Q: The target is an SLH domain-containing protein from unclassified Candidatus Gracilibacteria, possibly a single domain of it: MGITSRLEDNTTRQELVYMILAFLNKILKKNLNINNLKNAGVWNGQRPNDKVTGYEFTLMINKTKEVYKLK

The starting nanobody, numbered sequentially along its chain: QVQLVESGGGLVQAGGSLRLSCAASGRTDSIFQTGWFRQAQGKEREFVATIFSPGGLTYYTNSVKGRFTISRDDATNTVYLQMNSLKPEDTAIYYCAASVEFNFGFLSRPDDYDYWGQGTQVTVSS

This is the structural model for those sequences.
């Protein structure tokens, strides 16, 4: 099992943050909600229906790795 | 290892409905996305819909939005494709596929999927 990333043109910013939340809860067995991700700086709540850019994806993933000590 | 078996295909008149099933067995807890693809005679296999295992997010190709619904039953490890308002251009062999790597994003290319079923024929008559 690994973490891979493929951005199709159709993933929104809100969808990505829920995928991150699902990974943290299902794979890493955390018990987190969206407010935990906001407080940690992973998600800012803005433009939820905009498609995520590659730059935004990288920032959110890197912040997630930093906060939750992932490699 | 994951095994996938499709069922539910058949012959139906235009405007009709079919429900396809994709029953998964083996290491089903390793599945993170399950998708449906279809291949019409003389064409390449094309993406239809996918469902993200955690959280149940879904994504559809434009030509089936509003007519097809992908869903998952965790108790039976089965993914469904409810196909309504069928058209002759929906005629194809339908394949289910599973990705066992967690991905951030919807997977719409056949090479993104690790395991495949054998396919089930759907024929829509005019």
């Amino acid at each position: 099992m690994g973490i891979t990333s493929r951005l199709e043109d159709n993933t929104t910013r809100q969808e990505l943050v829920y995928m991150i939340l699902a990974f943290l809860n299902k794979i890493l067995k955390k018990n987190l909600n969206i407010n935990n991700l906001k407080n940690a700086g992973v998600w800012n709540g803005q433009r939820p229906n905009d498609k995520v850019t590659g730059y935004e994806f990288t920032l959110m993933i890197n912040k997630t790795k930093e906060v939750y000590k992932l490699k | 290892q994951v095994q996938l078996v499709e069922s539910g295909g058949g012959l139906v008149q235009a405007g009709g409905s079919l429900r396809l099933s994709c029953a998964a067995s083996g290491r089903t807890d390793s599945i993170f996305q399950t998708g449906w693809f279809r291949q019409a005679q003389g064409k390449e296999r094309e993406f239809v819909a996918t469902i993200f295992s955690p959280g149940g997010l879904t994504y559809y190709t434009n030509s089936v939005k509003g007519r097809f619904t992908i869903s998952r039953d965790d108790a039976t490890n089965t993914v469904y494709l409810q196909m309504n308002s069928l058209k002759p251009e929906d005629t194809a062999i339908y394949y289910c596929a599973a990705s066992v790597e967690f991905n951030f994003g919807f997977l719409s290319r056949p090479d993104d999927y690790d395991y495949w079923g054998q396919g089930t024929q759907v024929t829509v008559s005019s």

A: All structures and binding effects here come from computation, not measurement.

Q: What do p.Val100Asn and p.Phe102Gly do in the nanobody's CDR3?

A: They make a poorer predicted binder. Neither the start nor this mutant can be placed reliably on the target, so contacts offer no explanation. The start remains the incumbent, the best design so far.

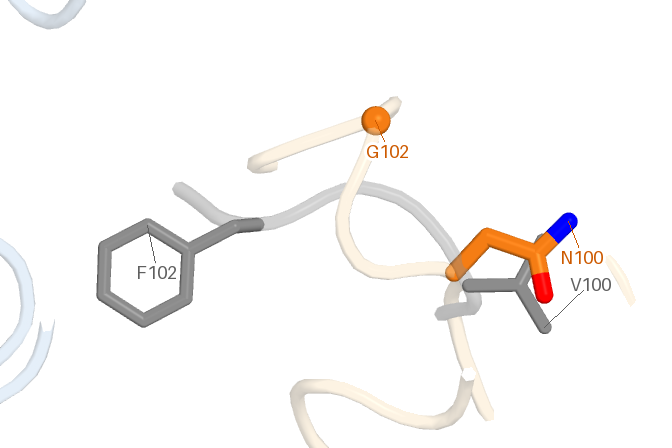
The p.Val100Asn and p.Phe102Gly sites, with old side chains gray, new ones orange and no target residue near enough to appear in blue. The close-ups each come from a single predicted structure, whose polar contacts are dashed; the text follows the consensus of the predictions, so the two can differ.

Q: What about p.Pro54Gly in CDR2 with p.Ser108Thr in CDR3?

A: The calculation disfavors the pair. Glycine loosens a backbone that proline restrains, but with the binding position still uncertain, neither mutation can be singled out.

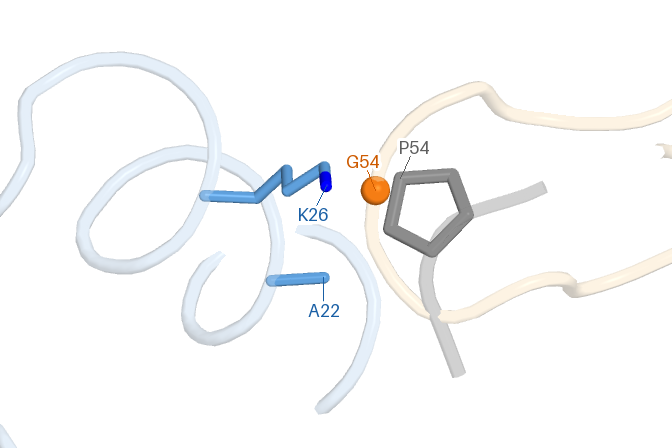
Binder p.Pro54Gly with target Ala22 and Lys26.

Q: And p.Gly56Pro in CDR2?

A: The modelled interface improves, and this mutant becomes the incumbent. A definite pose emerges, with Pro56 against the target's helical Tyr18. Proline plausibly both stiffens the loop and offers a nonpolar surface to the aromatic ring.

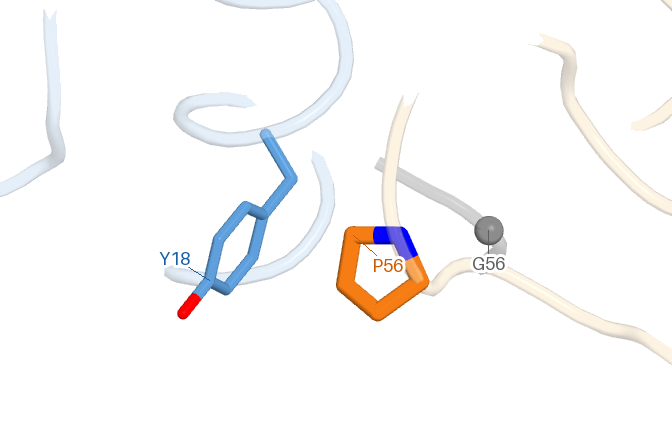
Binder p.Gly56Pro with target Tyr18, the old binder overlaid on the new pose.

Q: How does p.Glu101Ser in CDR3 fare?

A: It is less likely to bind, by the model, and is dropped. Glu101 has no consistent partner on the target, yet serine leaves the pose uncertain. The contacts do not explain this.

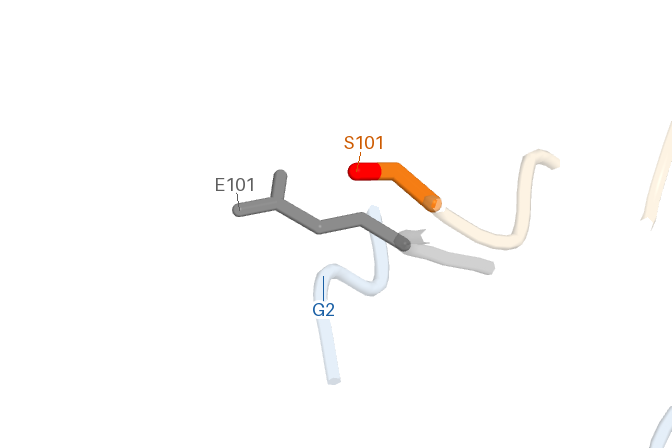
Binder p.Glu101Ser with target Gly2.

Q: What happens with p.Arg109Trp, also in CDR3?

A: The mutant is a poorer predicted binder, so Arg109 stays. That arginine lies near the target's Arg6, a like charge, whereas tryptophan only grazes it. Binder Phe102 gains contact with target Ala22 and Ile27, and binder Phe104 with target Phe23. These apparent gains leave the decline unexplained.

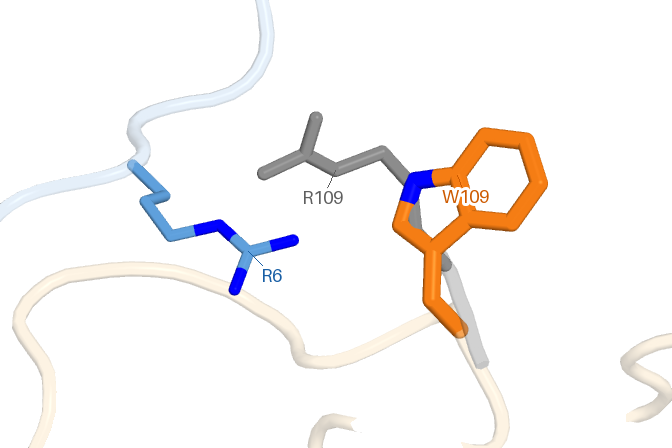
Binder p.Arg109Trp with target Arg6.

Q: Suppose CDR2 takes p.Pro56Met and p.Leu57Phe together?

A: The modelled interface deteriorates sharply. In the incumbent, Pro56 meets the target's Tyr18, and Leu57 lies against its Glu15, Tyr18 and Met19. The mutant has no dependable placement. Lost rigidity or added bulk against this helix could be responsible.

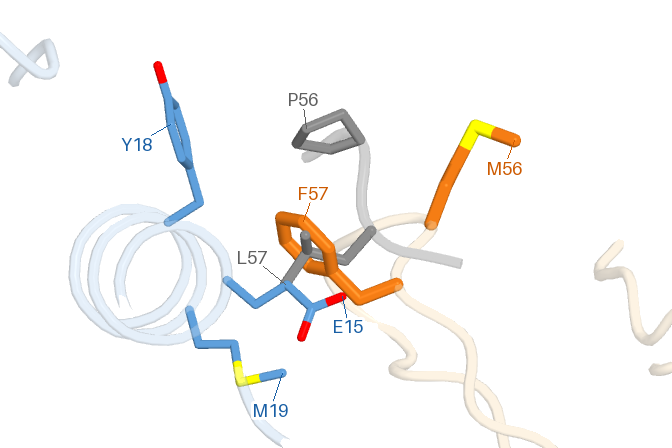
Binder p.Pro56Met and p.Leu57Phe with target Glu15, Tyr18 and Met19.

Q: What does p.Pro54Ala do in that loop?

A: It gives a better predicted binder and is carried forward. Pro54 contacts target Ala22 and Lys26, while alanine keeps only Lys26. The backbones of binder Asp29 and Ile31 lose hydrogen bonds to that lysine, but binder Phe102 gains target Ala22 and binder Phe104 gains target Phe23. The smaller residue may let CDR3's aromatic rings settle against the helix.

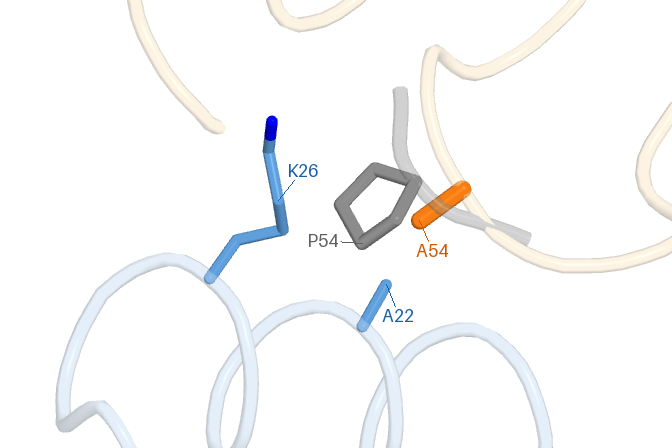
Binder p.Pro54Ala with target Ala22 and Lys26.

Q: And p.Phe104Leu with p.Arg109Asp in CDR3?

A: The calculation strongly disfavors them. Phe104 nestles among the target's Ile3, Ser5, Met19, Ile20, Phe23, Phe57 and Ile61, and its backbone hydrogen-bonds to those of target Thr4 and Arg6. Aspartate could in principle attract Arg6, which binder Arg109 sits against, but no reliable pose survives. Leucine may underfill the hydrophobic pocket, though its effect is not isolated.

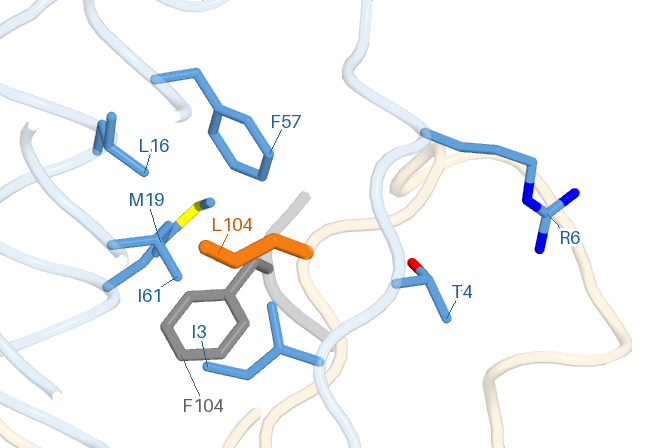
Binder p.Phe104Leu with target Ile3, Thr4, Arg6, Leu16, Met19, Phe57 and Ile61.

Q: How about p.Phe32Tyr in CDR1 with p.Leu57Met in CDR2?

A: This mutant is far less likely to bind, by the model. Phe32 rests on target Ile27, and Leu57 on target Glu15, Tyr18 and Met19. Adding a hydroxyl to one and making the other more flexible leaves the pose unresolved; either change could be the cause.

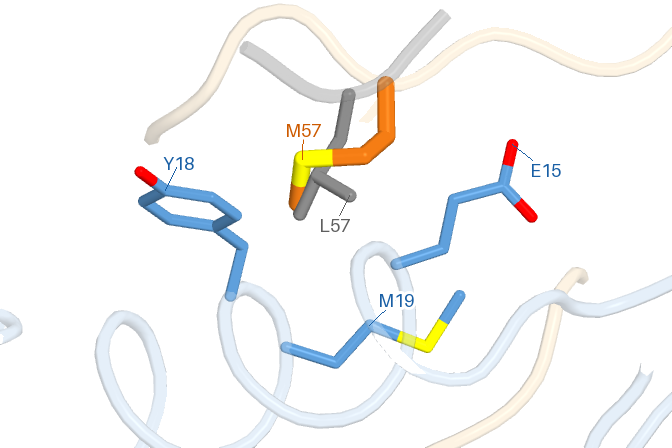
Binder p.Leu57Met with target Glu15, Tyr18 and Met19.

Q: What comes of p.Leu107Pro in CDR3?

A: A much poorer predicted binder. Leu107 only brushes the target's Arg6, yet with proline the model cannot settle on a placement. So light a contact explains little; proline's backbone constraint may not suit the loop in this incumbent.

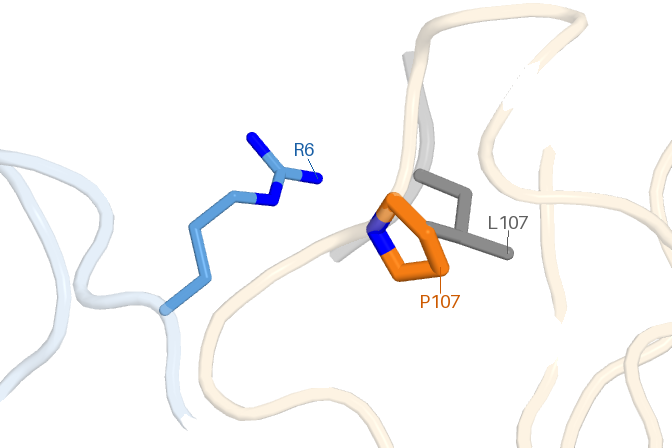
Binder p.Leu107Pro with target Arg6.

Q: Consider p.Tyr59Thr in CDR2 with p.Phe102Val and p.Arg109Tyr in CDR3.

A: The modelled interface deteriorates greatly, and the pose becomes unreliable. In the incumbent, Tyr59 contacts target Asn10, Phe102 covers target Ala22, Phe23 and Ile27, and Arg109 adjoins target Arg6. Shrinking two contacting aromatics is a plausible cost, but the three effects cannot be separated.

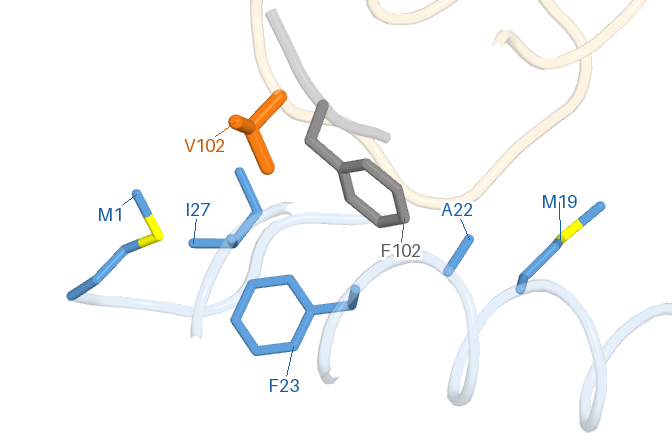
Binder p.Phe102Val with target Met1, Met19, Ala22, Phe23 and Ile27, the mutant overlaid on the earlier pose.

Q: What does p.Gly55Ala do in CDR2?

A: It is disfavored by the calculation, and Gly55 stays. Glycine has no steady contact, while alanine skims target Tyr18 and Ala22, and binder Ser53 gains a hydrogen bond to target Lys26. Nothing in these contacts accounts for the decline.

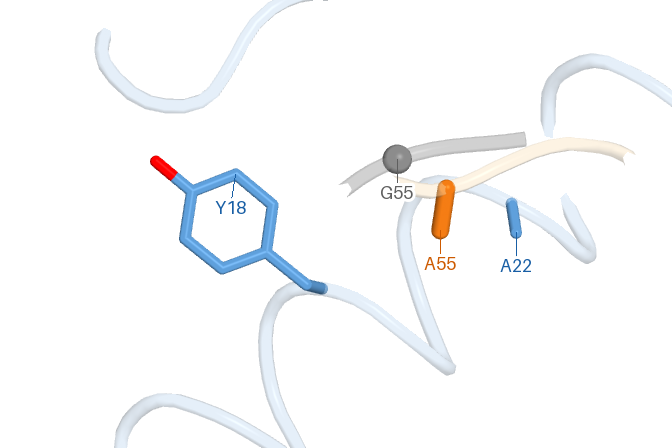
Binder p.Gly55Ala with target Tyr18 and Ala22.

Q: And p.Phe104Tyr in CDR3?

A: The mutant is a far poorer predicted binder, with no trustworthy pose. Only a hydroxyl is added, but the phenylalanine sits among the target's Met19, Ile20, Phe23, Phe57 and Ile61. That pocket probably lacks the room or the hydrogen-bond partner a hydroxyl needs.

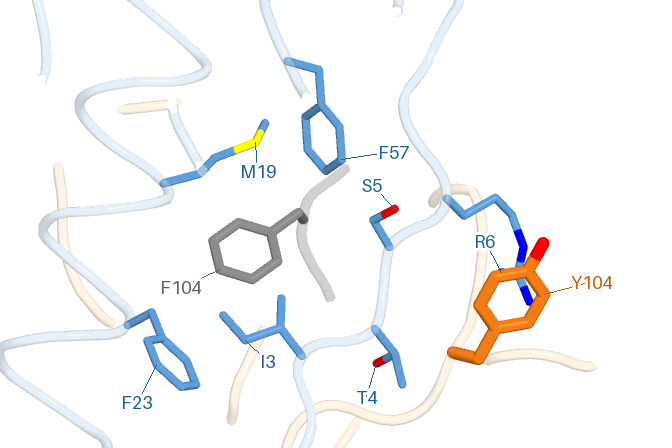
Binder p.Phe104Tyr with target Ile3, Thr4, Ser5, Arg6, Met19, Phe23 and Phe57, the mutant overlaid on the earlier pose.

Q: What about p.Gly105Asn, p.Leu107Thr and p.Asp112Val, all in CDR3?

A: Binding becomes much less likely, by the model. Gly105 lightly touches target Arg6, Leu7 and Met19, Leu107 grazes Arg6, and Asp112 forms a salt bridge with that arginine. The mutant has no clear placement. Valine cannot keep the charge pair, and asparagine may crowd the glycine's position, but neither is tested alone.

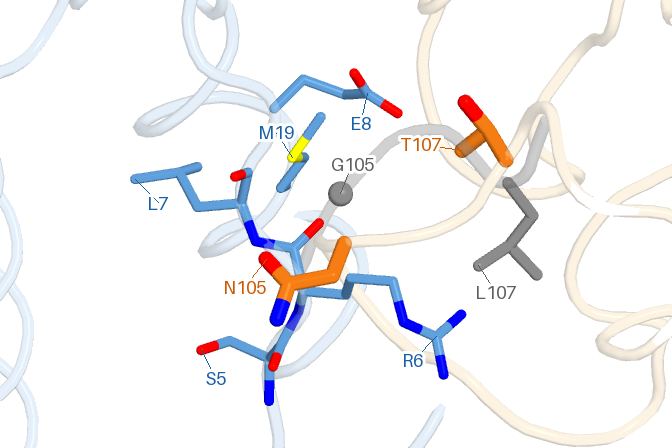
Binder p.Gly105Asn and p.Leu107Thr with target Ser5, Arg6, Leu7, Glu8 and Met19, the mutant overlaid on the earlier pose.

Q: How does p.Phe52Trp in CDR2 fare?

A: The calculation favors it, making it the new incumbent. Phenylalanine contacts target Met19, and tryptophan spans both Met19 and Ala22, so the larger ring likely covers this nonpolar helix face better. Binder Ser53 gains a hydrogen bond to target Lys26, while binder Ala54, Phe102 and Phe104 lose contact with target Lys26, Ala22 and Ser5, respectively.

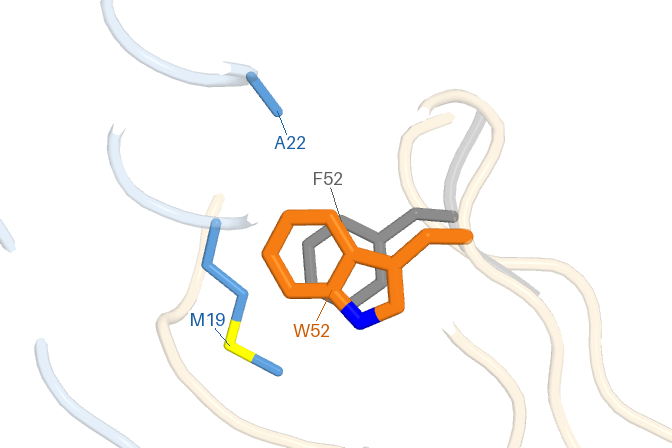
Binder p.Phe52Trp with target Met19 and Ala22.

Q: Now p.Gly55Ala in CDR2 with p.Asn103Ser and p.Ser108Thr in CDR3?

A: The result is a better predicted binder, and all three are kept. Position 55 skims target Tyr18 as before, Ser103 gives up asparagine's contact with target Arg6, and position 108 shifts its light touch from target Glu8 to Asn10. Binder Phe106 gains packing and a backbone hydrogen bond with Asn10, while binder Ser53 and Pro56 lose target Lys26 and Tyr18. No single mutation earns the credit, especially as Ala55 alone was disfavored before Trp52 arrived.

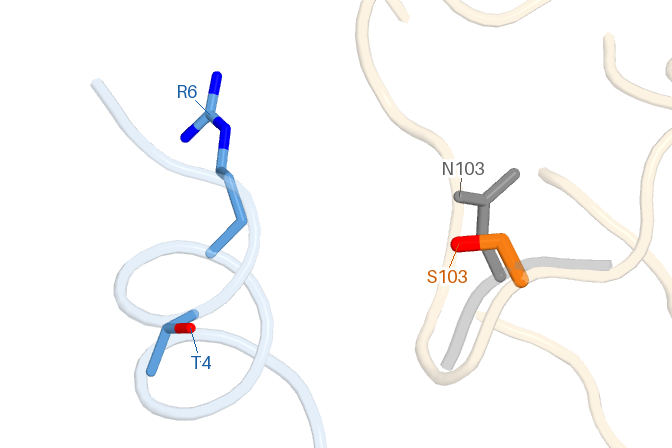
Binder p.Asn103Ser with target Thr4 and Arg6.

Q: What do p.Val100Thr and p.Leu107Pro do together in CDR3?

A: The modelled interface improves, and both join the incumbent. Position 100 has no regular target contact either way, but Pro107 meets target Thr4, where leucine had no steady partner. Binder Ala55 and Pro56 settle against target Tyr18, and binder Phe102 reaches target Met1, though binder Phe106 loses its hydrogen bond to Asn10. Given its earlier result, proline's effect here seems to depend on the surrounding sequence.

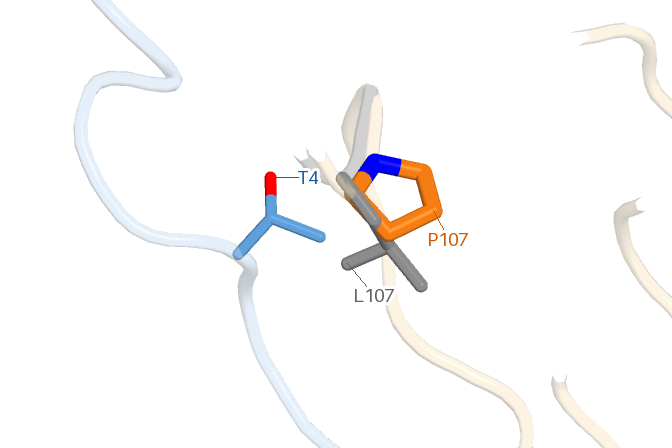
Binder p.Leu107Pro with target Thr4.

Q: And p.Asp29Asn in CDR1 with p.Phe106Tyr in CDR3?

A: The pair is heavily disfavored by the calculation. Asn29 makes a backbone hydrogen bond to target Lys26, which aspartate only brushed. Tyr106 hydrogen-bonds to target Glu15 and stays against it and Met19, but loses phenylalanine's Asn10 contact and backbone bond to Thr4. Binder Ser103 and Phe104 gain hydrogen bonds to the target's Thr4 and Arg6 backbones, while binder Tyr59 loses target Asn10 and binder Phe102 loses target Met1 and Gly2. The new bonds apparently fail to compensate, whichever mutation is responsible.

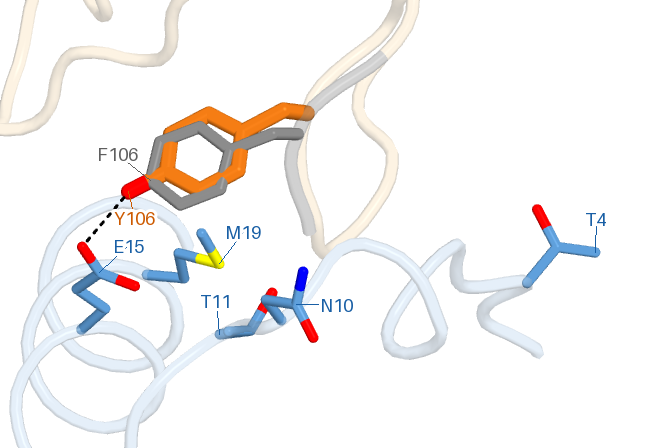
Binder p.Phe106Tyr with target Thr4, Asn10, Thr11, Glu15 and Met19.

Q: What does the reversion p.Pro107Leu do?

A: It makes a poorer predicted binder, so proline stays. Leucine contacts target Arg6 instead of Thr4. Binder Ser103 gains packing and a hydrogen bond with Thr4, but binder Arg109 nears the like-charged Arg6, binder Ala55 loses its packing against target Tyr18, and binder Phe102 loses Met1 and its backbone bond to Gly2. Proline itself therefore helps in this background, perhaps by aligning CDR3 with the target's N-terminal segment.

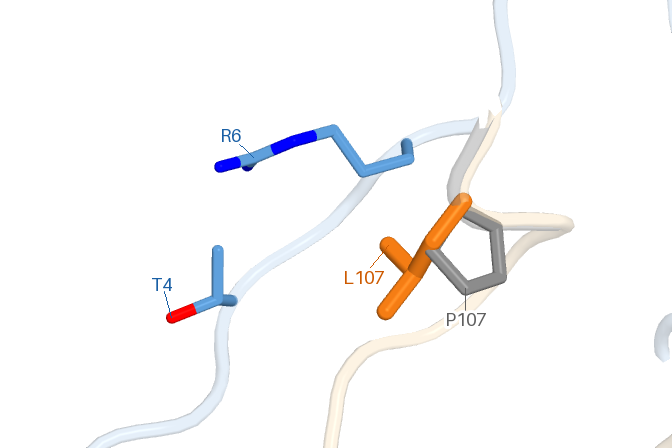
Binder p.Pro107Leu with target Thr4 and Arg6.

Q: Which design is best overall?

A: It carries p.Phe52Trp, p.Pro54Ala, p.Gly55Ala, p.Gly56Pro, p.Val100Thr, p.Asn103Ser, p.Leu107Pro and p.Ser108Thr. It is a far better predicted binder than the start, with a confidently modelled interface: QVQLVESGGGLVQAGGSLRLSCAASGRTDSIFQTGWFRQAQGKEREFVATIWSAAPLTYYTNSVKGRFTISRDDATNTVYLQMNSLKPEDTAIYYCAASTEFSFGFPTRPDDYDYWGQGTQVTVSS

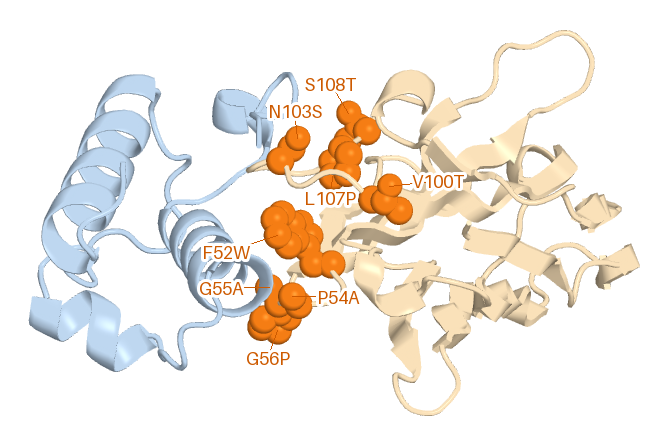
The final complex, with the target pale blue, the binder pale orange and side chains that differ from the start as orange spheres.

Q: What does this target want from a binder?

A: The predictions favor nonpolar aromatics in CDR3. Binder Phe104 fills the pocket formed by target Met1, Leu16, Met19, Ile20, Phe23, Phe57 and Ile61. Flanking it, binder Phe102 covers target Met1, Ala22, Phe23 and Ile27, and binder Phe106 lies against target Asn10, Glu15 and Met19. Their backbones also hydrogen-bond to the target's Gly2 or Thr4, with binder Ser103, Pro107 and Arg109 adding contacts along that segment.

Along the target's helix, the model favors a large ring at binder position 52 over Met19 and Ala22, a small alanine at 54, and proline at 56 against Tyr18. Binder Leu57 lies on the same helix, with Phe32 and Tyr59 meeting target Ile27 and Asn10.

The calculations argue against a hydroxyl on binder Phe104, serine at 101 and tryptophan at 109. Replacing binder Phe102, Phe106 or Leu57 also looks risky, though that evidence comes only from combined mutations. Ala55 and Pro107 appear in favored designs only after other changes, and extra contacts or hydrogen bonds do not by themselves make a better predicted binder.